# Side-chain swaps in a minibinder for IF2-alpha

The target is translation initiation factor IF2-alpha from Gammaproteobacteria.

Target sequence: MIEAESLDLRYYSVIYNLIDEVKAAMSGMLSPELKQQIIGLAEVRDVFKSPKFGAIAGCMVTEGVVKRHNPIRVLRDNVVIYEGELESLRRFKDDVNEVRNGMECGIGVKNYNDVRTGDVIEVFEIIEIQRTIA

Starting binder sequence: SSLADLGGDERDSARDMLLFDAWYFAFALKNLGRDAALELAVSILEDYAEDDADEALEEVLKKYRRDFDVERARRVLEEAKEEYRRRRAARQ

This is the structural model for those sequences.
């Protein structure tokens, strides 16, 4: 009786290790891949600075769409110099959620006040790519 | 009210906002046309004195002379002053 229970406990340990390995492998195979996709570009045409409000980039959206709540990168001479989020997006005095290509806008970059004329604000989104077991 | 009536930091902040507004007005005139730009200029005049708006527009036009039709921008701002005064009078 006791010997059978001891053997059963030993088999349970081996089985749990195998189940854990299978769960780990299946989780890895089912985990989504994440990719960054550029959805908009804005060229900084001028910068308006104040002690109170920080830097506001006067921009033209040159490609796609700038969206208020998407992450952004600041590029200078094609080098990423900052990555973060927008503090503000406006058309004239109106706070807006998006600005399409061909439109001017004012962009405040959160925690970044060194934006300069000629910088490019690159707006991107994170997309999931579903992996399948073939 | 006039920027001259403001203190140092408050004046600098208000001036930069006015310069942004004038910058936007000038590009809106170029890209969207007179009627859109006129409404923006009237909105500037709701917040800033006419002399301050003139000074801000001239600063933008000097810096970006090649980007804008200078005489058209000046003319539309003058038209906006007339429209602003008309709207203000109608509110009284």
């Amino acid at each position: 009786m006791i010997e059978a229970e001891s053997l059963d406990l030993r088999y349970y340990s081996v089985i749990y290790n195998l189940i854990d390995e299978v769960k780990a492998a299946m989780s890895g195979m089912l985990s989504p891949e994440l990719k960054q996709q550029i959805i908009g570009l804005a060229e900084v045409r001028d910068v308006f600075k104040s002690p109170k409000f920080g830097a506001i980039a006067g921009c033209m959206v040159t490609e796609g769409v700038v969206k208020r709540h998407n992450p952004i990168r600041v590029l200078r001479d094609n080098v990423v110099i900052y990555e973060g989020e927008l503090e503000s997006l406006r058309r004239f005095k109106d706070d807006v959620n998006e600005v399409r290509n061909g439109m001017e806008c004012g962009i405040g970059v959160k925690n970044y006040n060194d934006v300069r004329t000629g910088d490019v604000i690159e707006v991107f989104e994170i997309i999931e790519i579903q992996r399948t077991i073939a | 009210s006039s920027l001259a009536d403001l203190g140092g930091d408050e004046r600098d902040s208000a001036r930069d906002m006015l310069l942004f507004d004038a910058w936007y007005f000038a590009f809106a005139l170029k890209n969207l046309g007179r009627d859109a730009a006129l409404e923006l200029a009237v909105s500037i005049l709701e917040d800033y004195a006419e002399d301050d708006a003139d000074e801000a527009l001239e600063e933008v036009l000097k810096k970006y002379r090649r980007d804008f039709d200078v005489e058209r921008a000046r003319r539309v701002l003058e038209e906006a002053k007339e429209e602003y005064r008309r709207r203000r009078a109608a509110r009284q």

Every structure and every change in binding described here is a computer prediction, not a laboratory measurement.

## Around the target's Phe92 and Phe48

Gain, loss or no change from valine in place of the binder's Leu40? A large predicted loss, so the starting sequence remains the working design. Leu40, on helix 2, rests against Phe92 in a target loop. Valine still reaches that ring, but it is shorter and branches closer to the backbone, so it probably fits less snugly. Elsewhere, the binder's Ser13 loses touch with the target's Phe53, and its Asp21 parts from the target's Lys93.

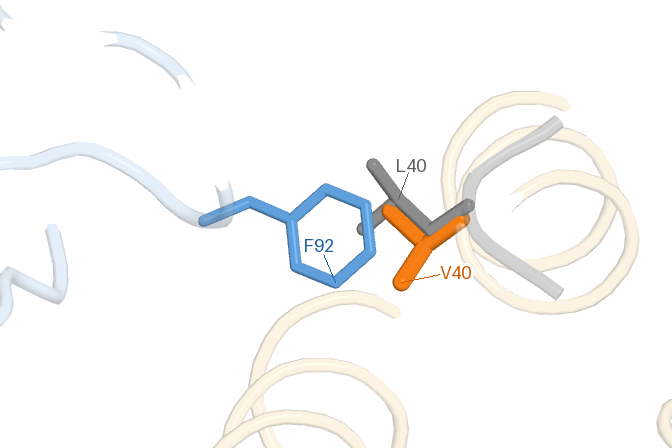
Valine in place of Leu40 beside the target's Phe92, with the old side chain gray, the new one orange and the target residue blue. Dashes in these pictures mark polar contacts in a single prediction; a bond that most other predictions lack is treated as absent in the text.

How do tyrosines in place of the binder's Asp21 and Ser43 look for binding? Poor; predicted binding deteriorates sharply. On helix 1, Tyr21 still lies against the target's Phe92 and Lys93 but cannot form aspartate's salt bridge to the lysine. On helix 2, Tyr43 keeps serine's contact with Phe92 and its backbone hydrogen bond to Lys93. Two added rings may crowd this loop, though neither swap can be blamed alone.

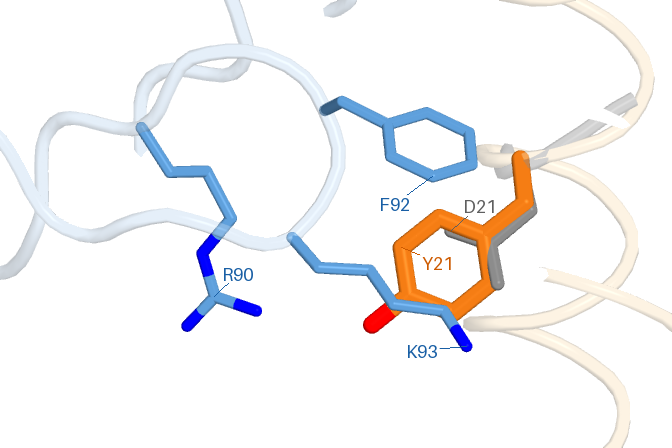
Tyrosine in place of Asp21, with the target's Arg90, Phe92 and Lys93.

How does arginine in place of the binder's Trp23 alter the interaction? The modelled interaction is greatly diminished. From helix 1, tryptophan spreads over the target's strands at Asp46, Phe48, Gly58, Cys59 and Glu104. Arginine forms a salt bridge with Asp46 and still touches Phe48, but it leaves the other three, and the binder shifts position. A charge pair seems a poor substitute for a broad, flat ring on this surface.

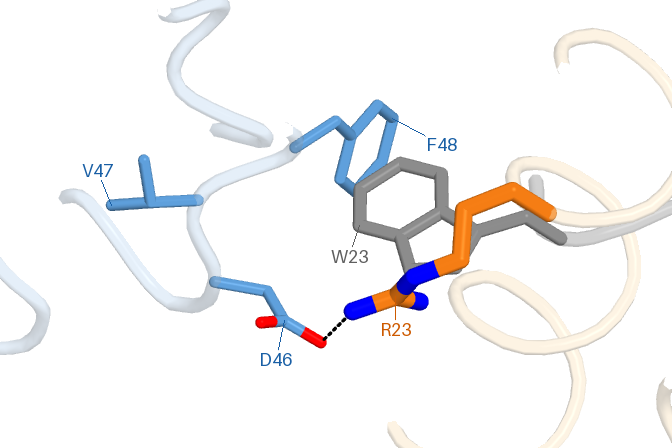
Arginine in place of Trp23 near the target's Asp46, Val47 and Phe48, with the old binder laid onto the new pose.

What happens to binding with valine in place of the binder's Asp21? It is predicted to stay put, and the swap is not kept. Valine holds on to the target's Phe92 while giving up the salt bridge to Lys93. The binder's Ser13 and Ser43 gain hydrogen bonds to the target's Ser50 and Lys93, respectively. The bridge appears dispensable, perhaps because the binder's Asp47 pairs with the same lysine.

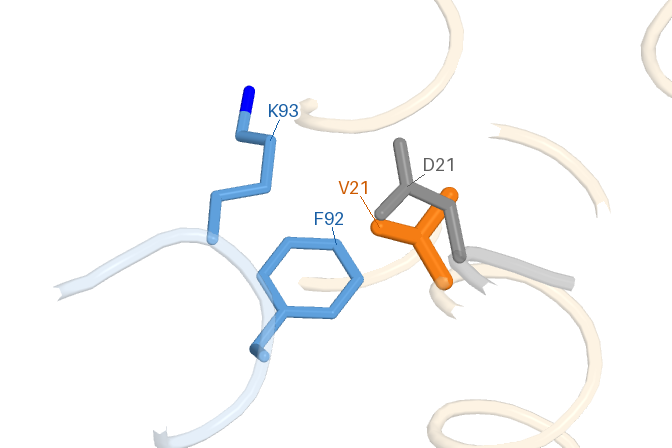
Valine in place of Asp21, beside the target's Phe92 and Lys93.

## The target's strands and neighbouring loops

Is glycine in place of the binder's Leu32 a gain, a loss or neither? Neither, by prediction, and the working design stands. This helix 1 leucine only grazes the target's Met103, and glycine makes no lasting contact. So marginal a touch probably contributes little.

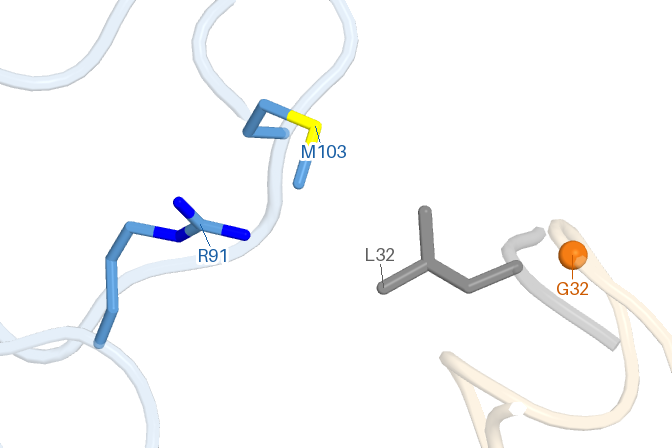
Glycine in place of Leu32, with the target's Arg91 and Met103.

How does a variant with lysine in place of the binder's Tyr24 and histidine in place of its Lys63 look? Very poor; expected binding falls steeply. Tyr24, on helix 1, nestles among the target's Arg91, Phe92 and Glu104, hydrogen bonding to Arg91 and the Glu104 backbone. Lys63, on helix 3, forms a salt bridge with the target's Asp46. The variant cannot be placed reliably on the target, so its contacts are unknown. Losing the ring, the charge pair or both could be responsible.

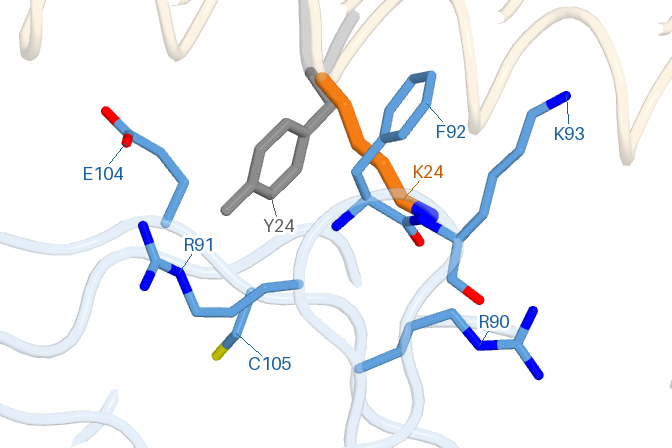
Lysine in place of Tyr24, laid onto the earlier design's pose near the target's Arg91, Phe92 and Glu104.

What do histidine in place of the binder's Trp23 and tyrosine in place of its Ile44 do to the interaction? They greatly weaken it in the prediction. Histidine offers a smaller, more polar ring to the strands that tryptophan covers, while tyrosine adds bulk where Ile44, on helix 2, meets the target's Phe92. Either could spoil the fit, but no dependable bound structure emerges to show how.

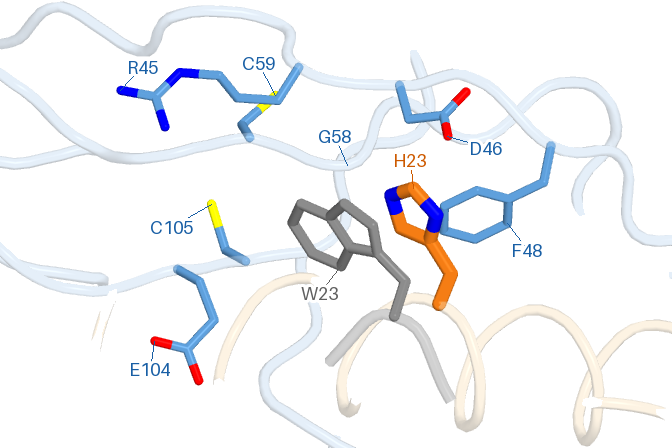
Histidine in place of Trp23, with target residues including Phe48, Gly58, Cys59 and Glu104.

Where does binding go with valine in place of the binder's Ile44? It is expected to go down, so isoleucine stays. Both side chains touch the target's Phe92, and the contacts alone do not explain the drop. Valine is one carbon smaller and may fill the space beside the ring less completely.

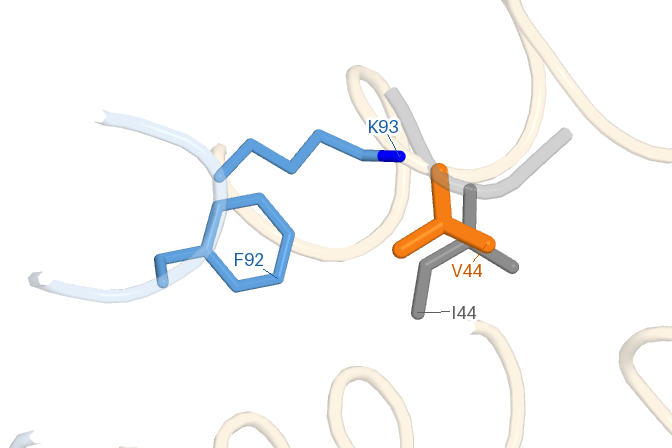
Valine in place of Ile44, beside the target's Phe92 and Lys93.

Gain, loss or no change from arginine in place of the binder's Ser13 and glycine in place of its Asp21? Essentially no predicted change, and neither is kept. On helix 1, Arg13 loses serine's contact with the target's Phe53, while Gly21 lets go of the target's Lys93 and only brushes Phe92. The binder shifts, drawing its Phe20 away from the target's Phe92 and Gly106. New contacts may compensate: binder Asp16 reaches target Lys52 and Phe53, and binder Trp23 reaches target Val47.

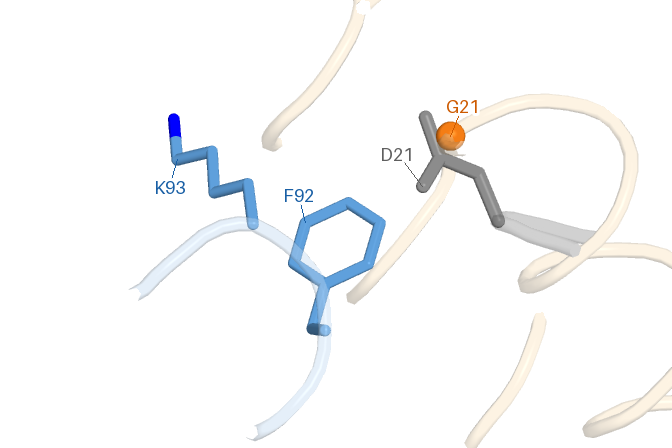
Glycine in place of Asp21, with the target's Phe92 and Lys93.

What is the outlook with phenylalanine in place of the binder's Asp16 and leucine in place of its Tyr24? Poor; computed binding is far weaker. Asp16, on helix 1, lies against the target's Lys49 and Ser50 and hydrogen bonds to the Ser50 backbone. Neither new side chain can form the hydrogen bonds of the one it replaces, and leucine also lacks tyrosine's ring. The variant has no trustworthy placement, so the cause remains uncertain.

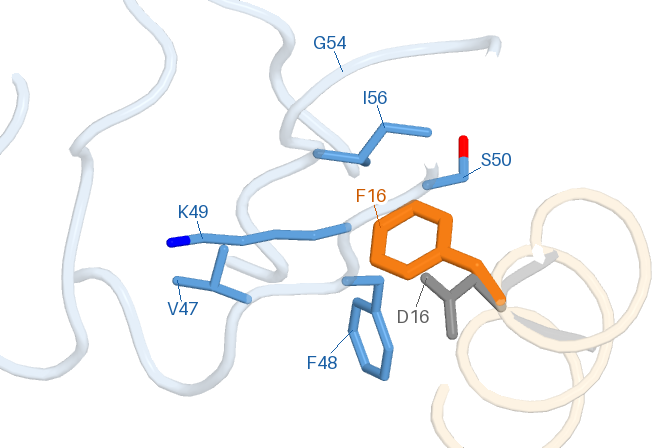
Phenylalanine in place of Asp16, laid onto the earlier design's pose near the target's Phe48, Lys49 and Ser50.

How do asparagine in place of the binder's Asp21 and phenylalanine in place of its Leu40 alter the interaction? It is predicted to be diminished. Both still touch the target's Phe92, but neutral Asn21 loses the salt bridge to the target's Lys93. Binder Met17 gains a contact with target Arg90, and binder Ser43 a hydrogen bond to Lys93. Since valine at 21 is tolerated, the bulkier ring at 40 is the likelier culprit, though this pair does not isolate it.

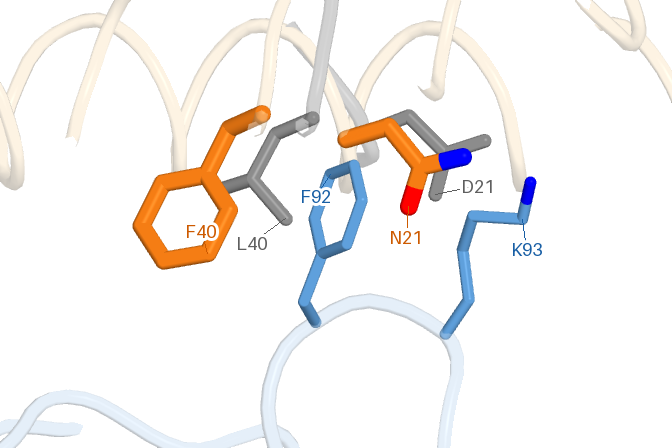
Asparagine in place of Asp21 and phenylalanine in place of Leu40, with the target's Phe92 and Lys93.

What happens with glutamate in place of the binder's Ser13 and isoleucine in place of its Leu40? Predicted binding goes down. Position 13 trades the target's Phe53 for its Lys52. Ile40 still meets the target's Phe92, but binder Asp21 separates from target Lys93, as it does with valine at 40. Branching near the backbone may suit position 40 poorly, although the two swaps' effects cannot be separated here.

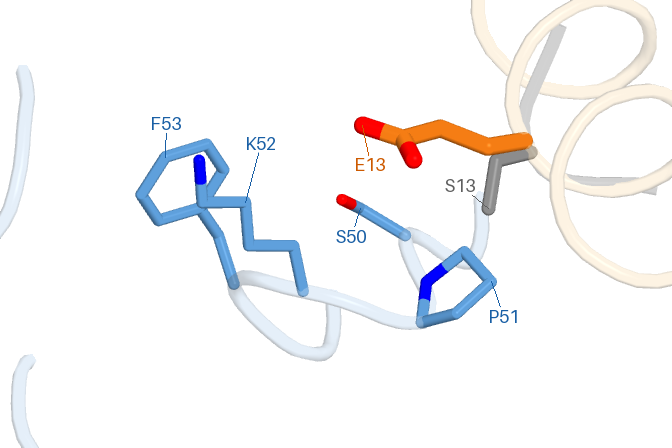
Glutamate in place of Ser13, with the target's Ser50, Pro51, Lys52 and Phe53.

## From the target's Glu104 to its Phe92 loop

Gain, loss or no change from asparagine in place of the binder's Phe27 and lysine in place of its Asn31? A large predicted gain, and this variant becomes the working design. Both positions lie on helix 1 facing the target's Glu104. Asn27 keeps the contact that phenylalanine makes there. Where Asn31 offers a hydrogen bond, Lys31 forms a salt bridge with Glu104 and also hydrogen bonds to the backbone of the target's Gly102. A positive charge and a polar neighbour plausibly suit the glutamate better, but the credit belongs to the pair.

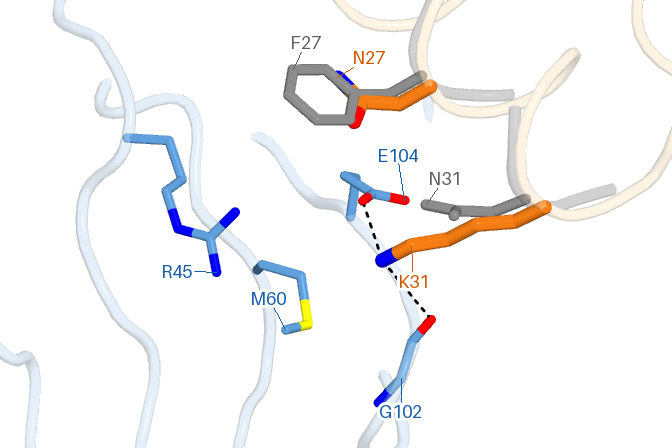
Lysine in place of Asn31 and asparagine in place of Phe27, with the target's Arg45, Met60, Gly102 and Glu104.

How do glutamate in place of the binder's Asp47 and phenylalanine in place of its Lys63 look? Poor; predicted binding falls below that of the new working design. On helix 2, Glu47 preserves the salt bridge to the target's Lys93. Phe63 loses the bridge to the target's Asp46 and finds no steady partner. That loss is the more obvious explanation, though the longer acid at 47 may also carry a cost.

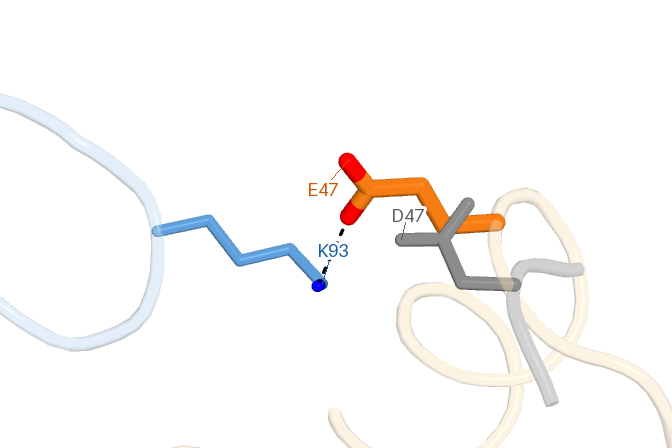
Glutamate in place of Asp47, beside the target's Lys93.

How does threonine in place of the binder's Tyr24 affect the interaction? The computed interaction is much diminished. Threonine retains the target's Phe92 but loses Arg91 and Glu104, including the hydrogen bond to the Glu104 backbone. The salt bridge from binder Asp21 to target Lys93 also disappears. Threonine has a hydroxyl too, so what seems to matter is the ring, which provides packing surface and holds that hydroxyl far out.

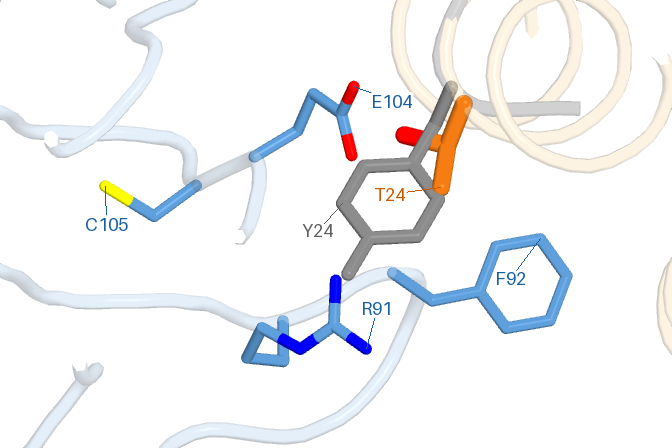
Threonine in place of Tyr24, with the target's Arg91, Phe92, Glu104 and Cys105.

What becomes of binding with tryptophan in place of the binder's Leu40? It is predicted to drop a long way. Tryptophan still touches the target's Phe92, and the only contact lost is between binder Trp23 and target Arg45, which hardly accounts for so large a fall. With both smaller and larger residues faring badly, position 40 appears to depend on leucine's particular shape.

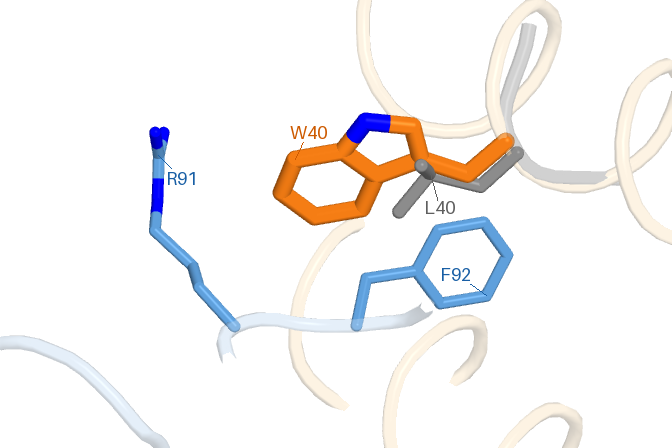
Tryptophan in place of Leu40, beside the target's Arg91 and Phe92.

## The target's Phe48 to Phe53 stretch

Does glutamine in place of the binder's Asp16 bring a gain, a loss or no change? A predicted gain, and the swap joins the working design. Just before the swap, aspartate touches the target's Lys49 and Ser50 without a hydrogen bond. Glutamine lies against the target's Phe48, Lys49 and Phe53 and hydrogen bonds to the Lys49 backbone. Its longer, uncharged side chain probably sits more comfortably beside the aromatic rings while still offering the backbone a polar partner.

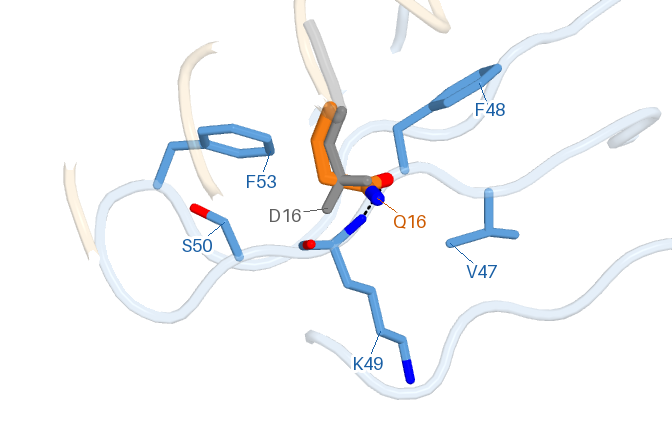
Glutamine in place of Asp16, with target residues including Phe48, Lys49, Ser50 and Phe53.

How does glutamate in place of the binder's Ser13 look on its own? Unremarkable, with predicted binding about the same, so serine stays. Both residues touch the target's Lys52 and Phe53. Glutamate gains a salt bridge with Lys52 but gives up the hydrogen bond that serine now makes to the target's Ser50, and the two changes may roughly cancel.

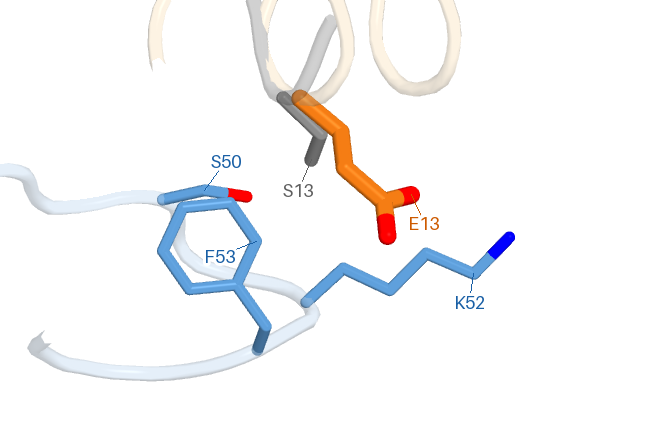
Glutamate in place of Ser13, with the target's Ser50, Lys52 and Phe53.

## The whole interface

The best design overall carries glutamine in place of Asp16, asparagine in place of Phe27 and lysine in place of Asn31. It is predicted to bind far better than the start, and its interface is modelled with confidence.

Final binder sequence: SSLADLGGDERDSARQMLLFDAWYFANALKKLGRDAALELAVSILEDYAEDDADEALEEVLKKYRRDFDVERARRVLEEAKEEYRRRRAARQ

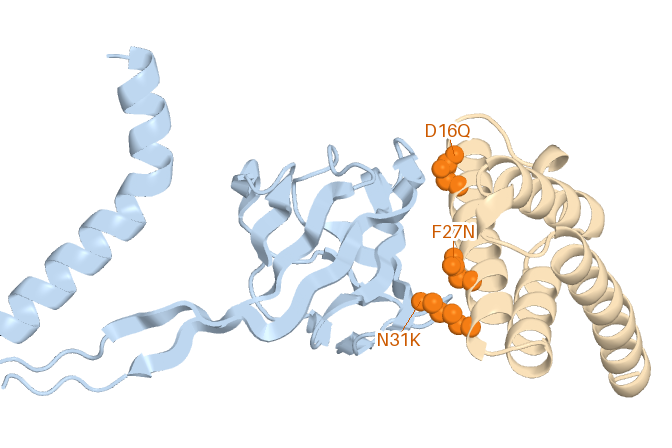
The final complex, with the target pale blue, the binder pale orange and the side chains that differ from the start as orange spheres.

The predictions favor an aromatic core on the binder's helix 1. Trp23 covers the target's strands around Phe48 and Gly58, and Tyr24 spans the target's Arg91, Phe92 and Glu104. The binder's Phe20 touches both Phe48 and Phe92, although no variant tests it. On helix 2, they favor medium-sized aliphatic side chains against the target's Phe92, specifically leucine at 40 and isoleucine at 44.

Around that core, they favor polar side chains with suitable reach and charge: neutral glutamine at binder position 16 for the target's Lys49 backbone, and asparagine at 27 together with lysine at 31 for its Glu104. The binder's Asp47 and Lys63, opposite the target's Lys93 and Asp46, seem worth keeping. Binder positions 13, 21 and 32 are more forgiving.

The swaps to avoid, by these predictions, are those that remove the large rings at 23 and 24, resize Leu40, shorten Ile44 or put tyrosines at both 21 and 43. A new salt bridge is favored only as far as it outweighs the packing or hydrogen bonds given up to make it.